# Nanobody substitutions against a TlpA family disulfide reductase

The surface this nanobody covers on its target, a TlpA family protein disulfide reductase from Ichthyocystis, combines an exposed tryptophan, the face of a helix and neighbouring loops, with charged side chains scattered among them. Every structure and binding effect described here is inferred by computation, and none has been observed experimentally.

Target sequence: MVGIDGKLATVRAEPGQVVFSNFWGTWCDSCEKEINLILGLYRDYFPLSVKFVSVAVDSIEDVVVFNKKKMITYPVYVSDISAIRFLLKYGDSSGVLPFTLVAHGRFRRAFVGELKDKAIREFIDKELCLVRKDVGL

Starting nanobody: QVQLVESGGGLVQAGGSLRLSCAASGITVKNYPLAWYRQDPGKQRALVARIFSERFKFYDDSVKGRFTISRDNAKNTVHLQMNSLKPEDTAVYYCNAIDTRTREEYWGQGTQVTVSS

Computed backbone of the complex, before any changes:
Amino acid sequence: MVGIDGKLATVRAEPGQVVFSNFWGTWCDSCEKEINLILGLYRDYFPLSVKFVSVAVDSIEDVVVFNKKKMITYPVYVSDISAIRFLLKYGDSSGVLPFTLVAHGRFRRAFVGELKDKAIREFIDKELCLVRKDVGL
Amino acid sequence: QVQLVESGGGLVQAGGSLRLSCAASGITVKNYPLAWYRQDPGKQRALVARIFSERFKFYDDSVKGRFTISRDNAKNTVHLQMNSLKPEDTAVYYCNAIDTRTREEYWGQGTQVTVSS
Repeated sequence: MVGIDGKLATVRAEPGQVVFSNFWGTWCDSCEKEINLILGLYRDYFPLSVKFVSVAVDSIEDVVVFNKKKMITYPVYVSDISAIRFLLKYGDSSGVLPFTLVAHGRFRRAFVGELKDKAIREFIDKELCLVRKDVGL
Repeated sequence: QVQLVESGGGLVQAGGSLRLSCAASGITVKNYPLAWYRQDPGKQRALVARIFSERFKFYDDSVKGRFTISRDNAKNTVHLQMNSLKPEDTAVYYCNAIDTRTREEYWGQGTQVTVSS
């Protein structure tokens, strides 16, 4: 994956950290419609140690222009169309975007298509609660 | 009422070409990531190609360089140009659309492609 600044990047998570990964493209109308929802999730859950990973299946040039226009604040990485093979393998049998993966440890849950704000928030809250129980609070 | 109707299948010699068409009604093809799937007897349908936009198209490795997916927004159709056909390409081919908001899938009834040696 290549970051929006053109540098190669690897995504790392802390042990037990909830990772929110979203796959999208500037050409995807459904993806555009959920950007404000994701910005709100980032604002509310980044301070709670949820790691956000945004992967644009796109060209770097188009993503740079789009991100400035939409004022995207979270880190964005760029991949080519080969990312669809990853989606097919990890829970999106149709290969459509948008696609969201929530993971911690070996746990993974896929959300295919546009997110629903209430549903995704309730899910993240539940997974944060489970992670905190695992550390003995 | 969404309806997808495939056409253009048939019998062709190995090395030949076919062009499959999918006529859509009840949806606008521009707004959907339309796809072609294939099905072998007793197996689940497998993704062959999906068009996301004019610049972003996915192909299964077995058909890359030989097949091309395209859409005609004016005629509300999606096409699969199948070149350099092999006997292994023999299958029933299905048109598929997915509403990414509702996750509802739509399927055509399929068209048979048979490639003889």

Numbering runs sequentially along each chain, without an antibody numbering scheme. Substitutions are always in the binder, and each mutant is built from and compared with the incumbent, the best design up to that point.

## F to Y at position 58

Binder F58, in CDR2, lies against a target helix at I84, R85 and L88. The tyrosine mutant is predicted to bind about as well, so phenylalanine stays.

The new ring keeps I84 and L88 but loses R85, and binder P33 slips off target V96. The hydroxyl finds no hydrogen bond, which suggests that the ring shared by both residues does the work.

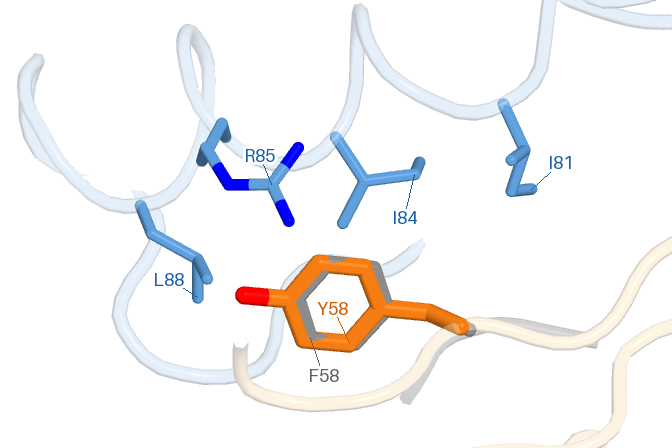
F to Y at position 58 beside target I81, I84, R85 and L88, with the old side chain in gray, the new one in orange and target residues in blue. Dashes in these pictures mark polar contacts in a single prediction; a bond that most other predictions lack is treated as absent in the text.

## K to L at position 57

Next door, binder K57 only grazes target I81. The predicted call for leucine here is no effect on binding, and the incumbent stands.

Leucine is just as remote from I81. Elsewhere, binder R103 gains a hydrogen bond to target S94, while binder R101 leaves target E114. Position 57 probably sits too far out for its charge to matter much.

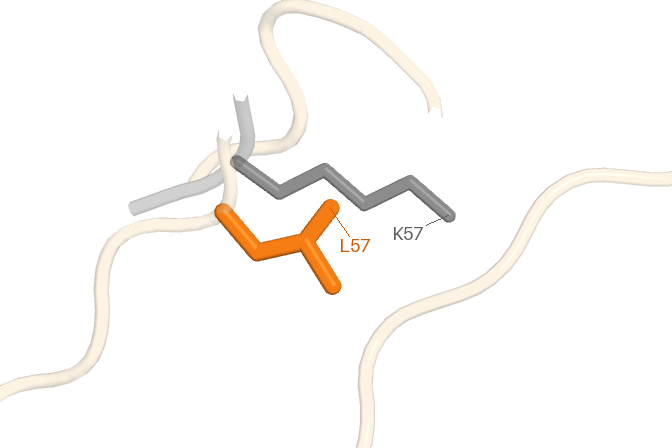
K to L at position 57, with no target residue near enough to be drawn.

## F to Y at position 52

Binder F52, also in CDR2, nestles among target W27, I81, I84, G95 and V96. With tyrosine in place, predicted binding is stronger, and this mutant becomes the incumbent.

Y52 gives up V96, keeps the other contacts and adds a hydrogen bond to the backbone of G95. The likely advantage is that the ring still covers the hydrophobic patch while the hydroxyl reaches a polar partner at its edge.

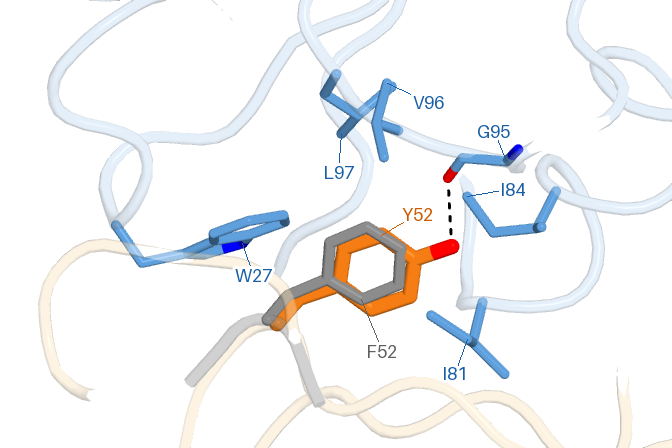
F to Y at position 52 among target W27, I81, I84, G95, V96 and L97.

## F to M at position 56

Binder F56 is a CDR2 residue resting on target W27, D58 and I81. Built on the Y52 incumbent, the methionine mutant is predicted to be neither stronger nor weaker, and it is not kept.

Methionine holds on to W27 and I81 and exchanges D58 for target V57. Its long, flexible side chain can plausibly mould itself to the tryptophan well enough to stand in for a ring.

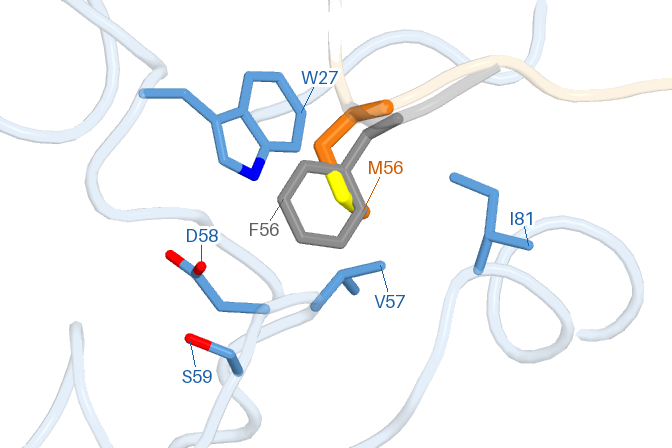
F to M at position 56 near target W27, V57, D58, S59 and I81.

## F to L at position 56

This substitution replaces the same phenylalanine, with its contacts to target W27, D58 and I81, by leucine. The computed result is a loss in affinity, so F56 remains.

Leucine touches W27, V57 and I81, just as methionine does. The binder even gains contacts, from F58 to target I81, from T100 to target L97, and through a hydrogen bond from the Y59 backbone to target R85. None of this explains the loss, though a branched side chain may fit the flat tryptophan less comfortably.

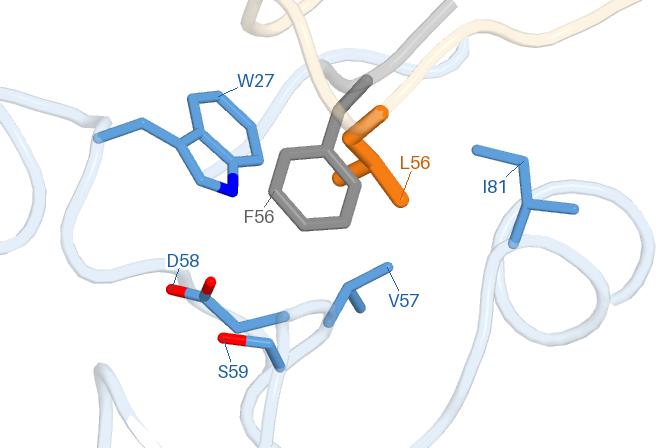
F to L at position 56 near target W27, V57, D58, S59 and I81.

## F to V at position 56

Valine now takes the place of the ring that spans target W27, D58 and I81. This mutant is predicted to bind worse than the incumbent and is set aside.

V56 reaches only W27. As with leucine, binder F58 picks up target I81 and the binder's Y59 backbone bonds to target R85, without making up the difference. Valine is probably too short, and it supports the idea that branched aliphatic shapes suit this spot poorly.

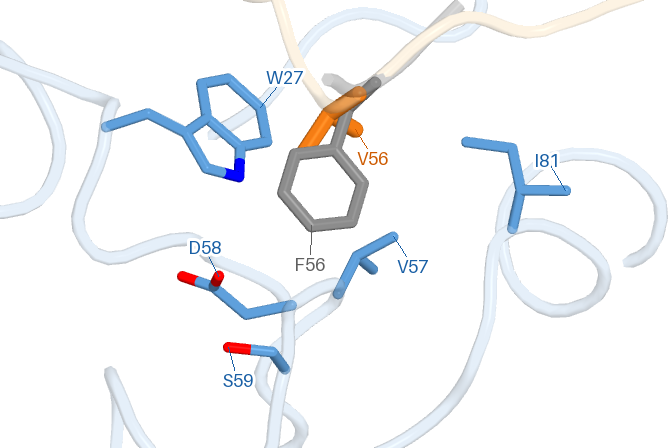
F to V at position 56 near target W27, V57, D58, S59 and I81.

## F to H at position 56

Histidine puts a smaller, polar ring where binder F56 meets target W27, D58 and I81. The prediction is enhanced binding, and H56 joins Y52 in the incumbent.

H56 loses D58 and I81 but both rests on W27 and hydrogen-bonds to it. A flat ring with polar nitrogens seems well suited to a tryptophan that has an aspartate nearby. Since valine also touches only W27, the nature of that contact appears to matter more than the number of neighbours.

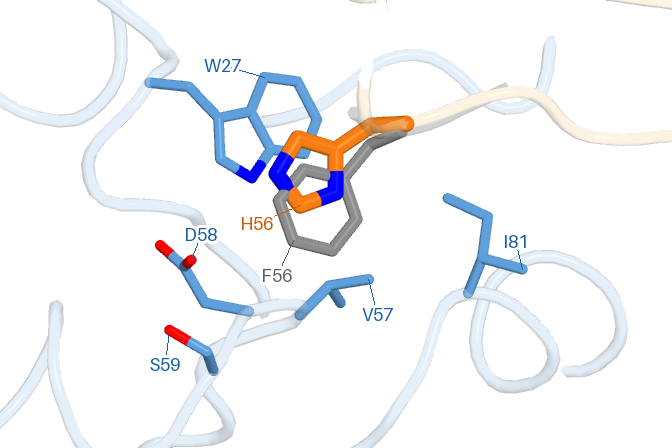
F to H at position 56 near target W27, V57, D58, S59 and I81.

## R to L at position 103

In CDR3, binder R103 leans on target V112 and hydrogen-bonds to its backbone. With leucine there, modelled binding is weaker than the incumbent's, so arginine stays.

Leucine still touches V112 but has no side-chain donor for the hydrogen bond, the likely cause of the loss. Binder F58 gains target I81, and binder R101 no longer sits near the like charge of target K33, yet neither change compensates.

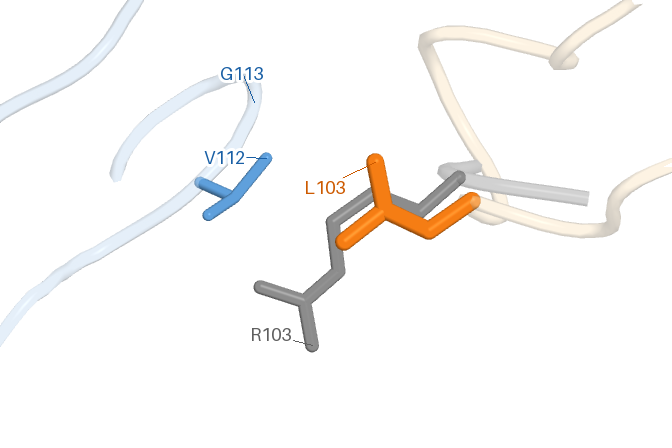
R to L at position 103 beside target V112 and G113.

## F to V at position 58

Here valine replaces the binder ring that covers target I84, R85 and L88. The mutant is predicted to be by far the weaker binder and is dropped.

No reliable bound arrangement emerges, so its contacts cannot be described. Given that tyrosine is tolerated, the sensible inference is that position 58 needs a large, probably aromatic side chain to span the helix face.

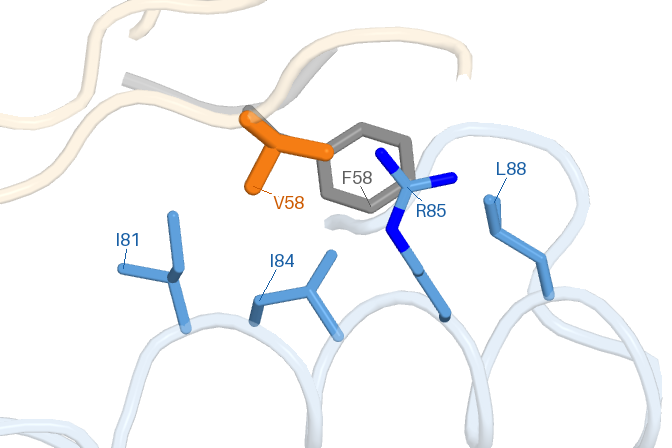
F to V at position 58 with target I81, I84, R85 and L88.

## Y to E at position 59

Binder Y59, in CDR2, makes only glancing contact with target R85. Glutamate gives no change in computed affinity, and the incumbent is retained.

An acid near an arginine might suggest a salt bridge, but E59 remains at the fringe of R85 and forms none. Opposite charges help most when the geometry brings them together, which apparently does not happen here.

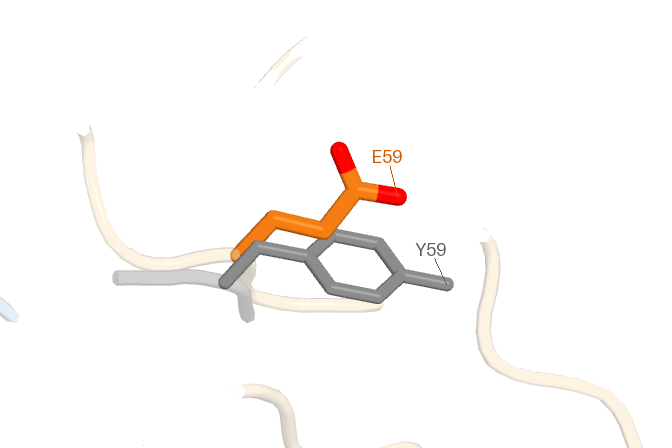
Y to E at position 59, with no target residue close enough to show.

## P to Q at position 33

Binder P33, in CDR1, sits against target V96. The glutamine mutant is predicted to bind better and takes over as the incumbent, carrying Y52 and H56 with it.

Q33 keeps V96 and adds a hydrogen bond to the backbone of target L97, something proline has no donor for. Binder T100 also gains a backbone-to-backbone bond with target E114. Meanwhile, binder H56 loses its hydrogen bond to target W27, and binder R103 stops leaning on target V112. The new backbone bonds probably outweigh those losses.

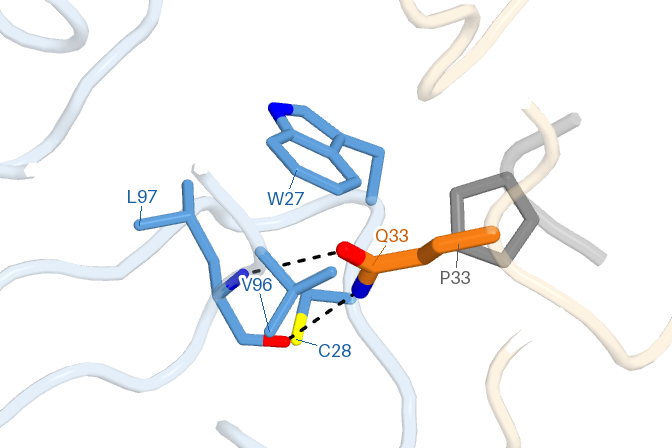
P to Q at position 33 near target W27, C28, V96 and L97.

## R to S at position 101

In the incumbent, the CDR3 residue R101 lies close to target K33, positive charge beside positive charge. The predicted call for serine is enhanced binding, so S101 is carried forward.

Serine removes that pairing and hydrogen-bonds to target E114. Binder S53 also settles against target W27, and binder H56 against target D58. Relief of repulsion and the new bond may both contribute, and this mutant cannot separate them.

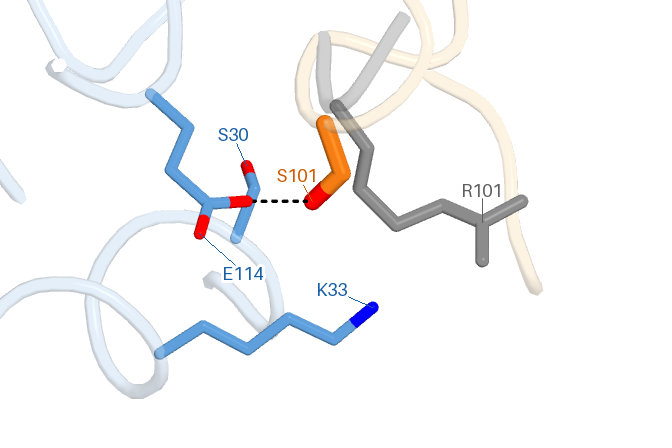
R to S at position 101 near target S30, K33 and E114.

## Y to L at position 59

Binder Y59 still only brushes target R85. With leucine in its place, predicted binding is about the same as for the incumbent, which stays unchanged.

L59 is equally marginal to R85. A hydrophobic side chain does no more than an acidic one, presumably because there is little target surface within reach to bury.

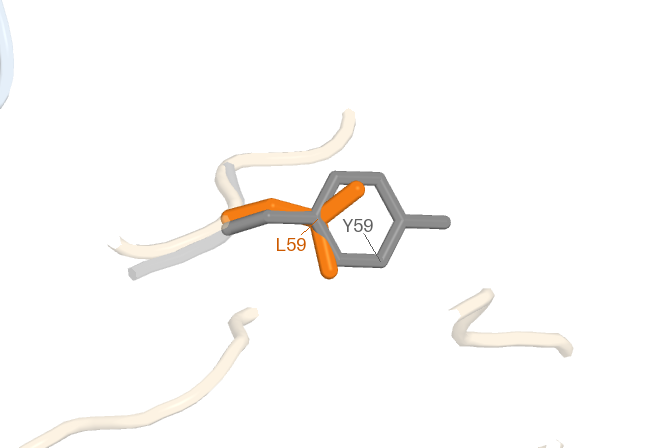
Y to L at position 59, where no target residue is close enough to appear.

## R to K at position 50

Binder R50, in CDR2, hydrogen-bonds to the backbone of target S94 and lies against target V96. The lysine mutant comes out as the weaker binder in the prediction and is not adopted.

Lysine preserves the charge and the S94 bond, but rests on S94 and G95 instead of V96. Binder Y37 gains a hydrogen bond to S94, and binder Y52 and F58 pick up target L97 and I81, respectively. Against that, binder Q33 loses V96, while binder T100 and R103 lose their bonds to the target backbone at L97 and E114. Arginine's longer, flat-ended shape may hold the neighbouring contacts in register.

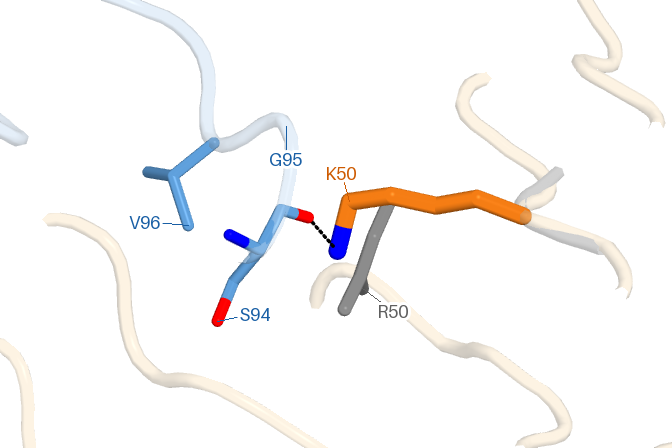
R to K at position 50 beside target S94, G95 and V96.

## Y to N at position 52

Binder Y52 contacts target W27, I81, I84 and G95 and hydrogen-bonds to the G95 backbone. Asparagine brings a large loss in predicted affinity, so tyrosine stays.

The mutant has no trustworthy modelled complex to inspect. Asparagine can form hydrogen bonds, but it lacks the reach and hydrophobic surface of phenylalanine and tyrosine. The ring therefore looks like the foundation here, with the hydroxyl as a refinement.

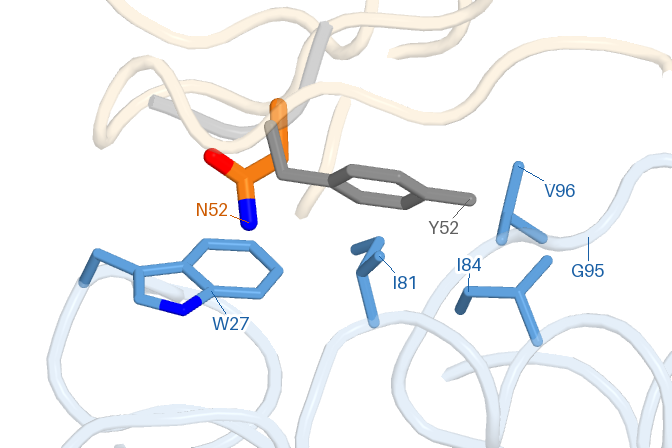
Y to N at position 52, laid onto the earlier design's pose, with target W27, I81, I84, G95 and V96.

## Y to M at position 59

Methionine replaces binder Y59 and its faint contact with target R85. This mutant is expected to bind about as well as the incumbent and is not taken up.

M59 also just skims R85. With glutamate, leucine and methionine all neutral, this side chain seems to contribute little to the interface.

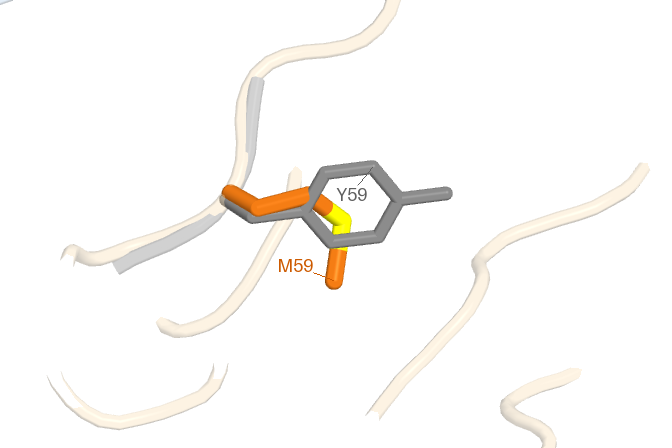
Y to M at position 59, with no target residue in drawing range.

## S to Y at position 101

Binder S101 hydrogen-bonds to target E114. For tyrosine, the predicted call is reduced binding, and serine is kept.

Y101 lies against E114 without the hydrogen bond. Binder T100 loses both its packing and its backbone bond with target L97, and binder H56 loses target D58. Tyrosine is uncharged, so avoiding repulsion with target K33 is apparently not enough. Serine beats both bulky residues, which suggests that small size and the bond to E114 matter.

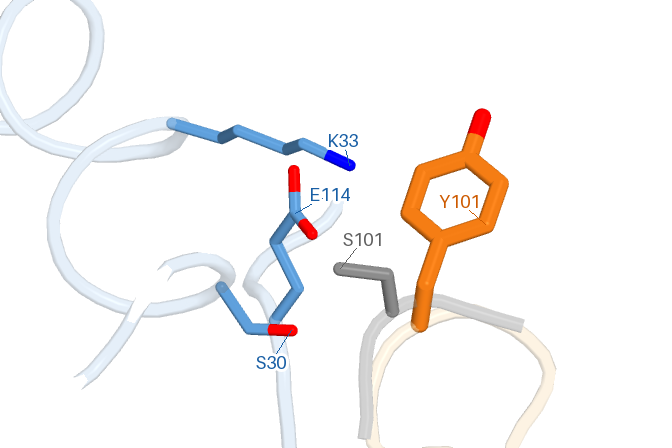
S to Y at position 101 near target S30, K33 and E114.

## The best design

The overall best combines P to Q at position 33, F to Y at position 52, F to H at position 56 and R to S at position 101. It is predicted to bind far better than the starting nanobody, with a confidently modelled interface.

Final sequence: QVQLVESGGGLVQAGGSLRLSCAASGITVKNYQLAWYRQDPGKQRALVARIYSERHKFYDDSVKGRFTISRDNAKNTVHLQMNSLKPEDTAVYYCNAIDTSTREEYWGQGTQVTVSS

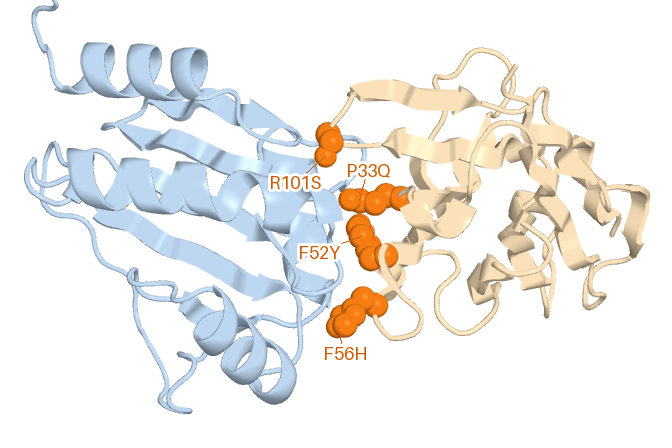
The whole final complex, with the target in pale blue, the binder in pale orange and the side chains that differ from the start as orange spheres.

## What this target wants from a binder

The predictions favor aromatic rings over the patch formed by target W27, I81, I84 and L88. Binder position 52 does best with tyrosine, which also bonds to the target's G95 backbone, and position 58 takes phenylalanine or tyrosine. Shrinking these to asparagine and valine, respectively, causes the largest predicted losses. At binder position 56, histidine is preferred against W27 and phenylalanine or methionine is tolerated, while leucine and valine are best avoided.

Around those rings, the predictions favor hydrogen bonds to exposed target backbone: binder Q33 to L97, R50 to S94, and R103 to V112 and E114. Lysine at 50 and leucine at 103 both fall short. Binder position 101 prefers small, polar serine beside target E114 over arginine or tyrosine.

Binder T100, which bonds to target S30, L97 and E114, and binder D61, which forms a salt bridge with target R85, also take part in the modelled interface, though neither is varied here. Binder positions 57 and 59 lie at the margin, where none of the substitutions tried changes predicted binding appreciably.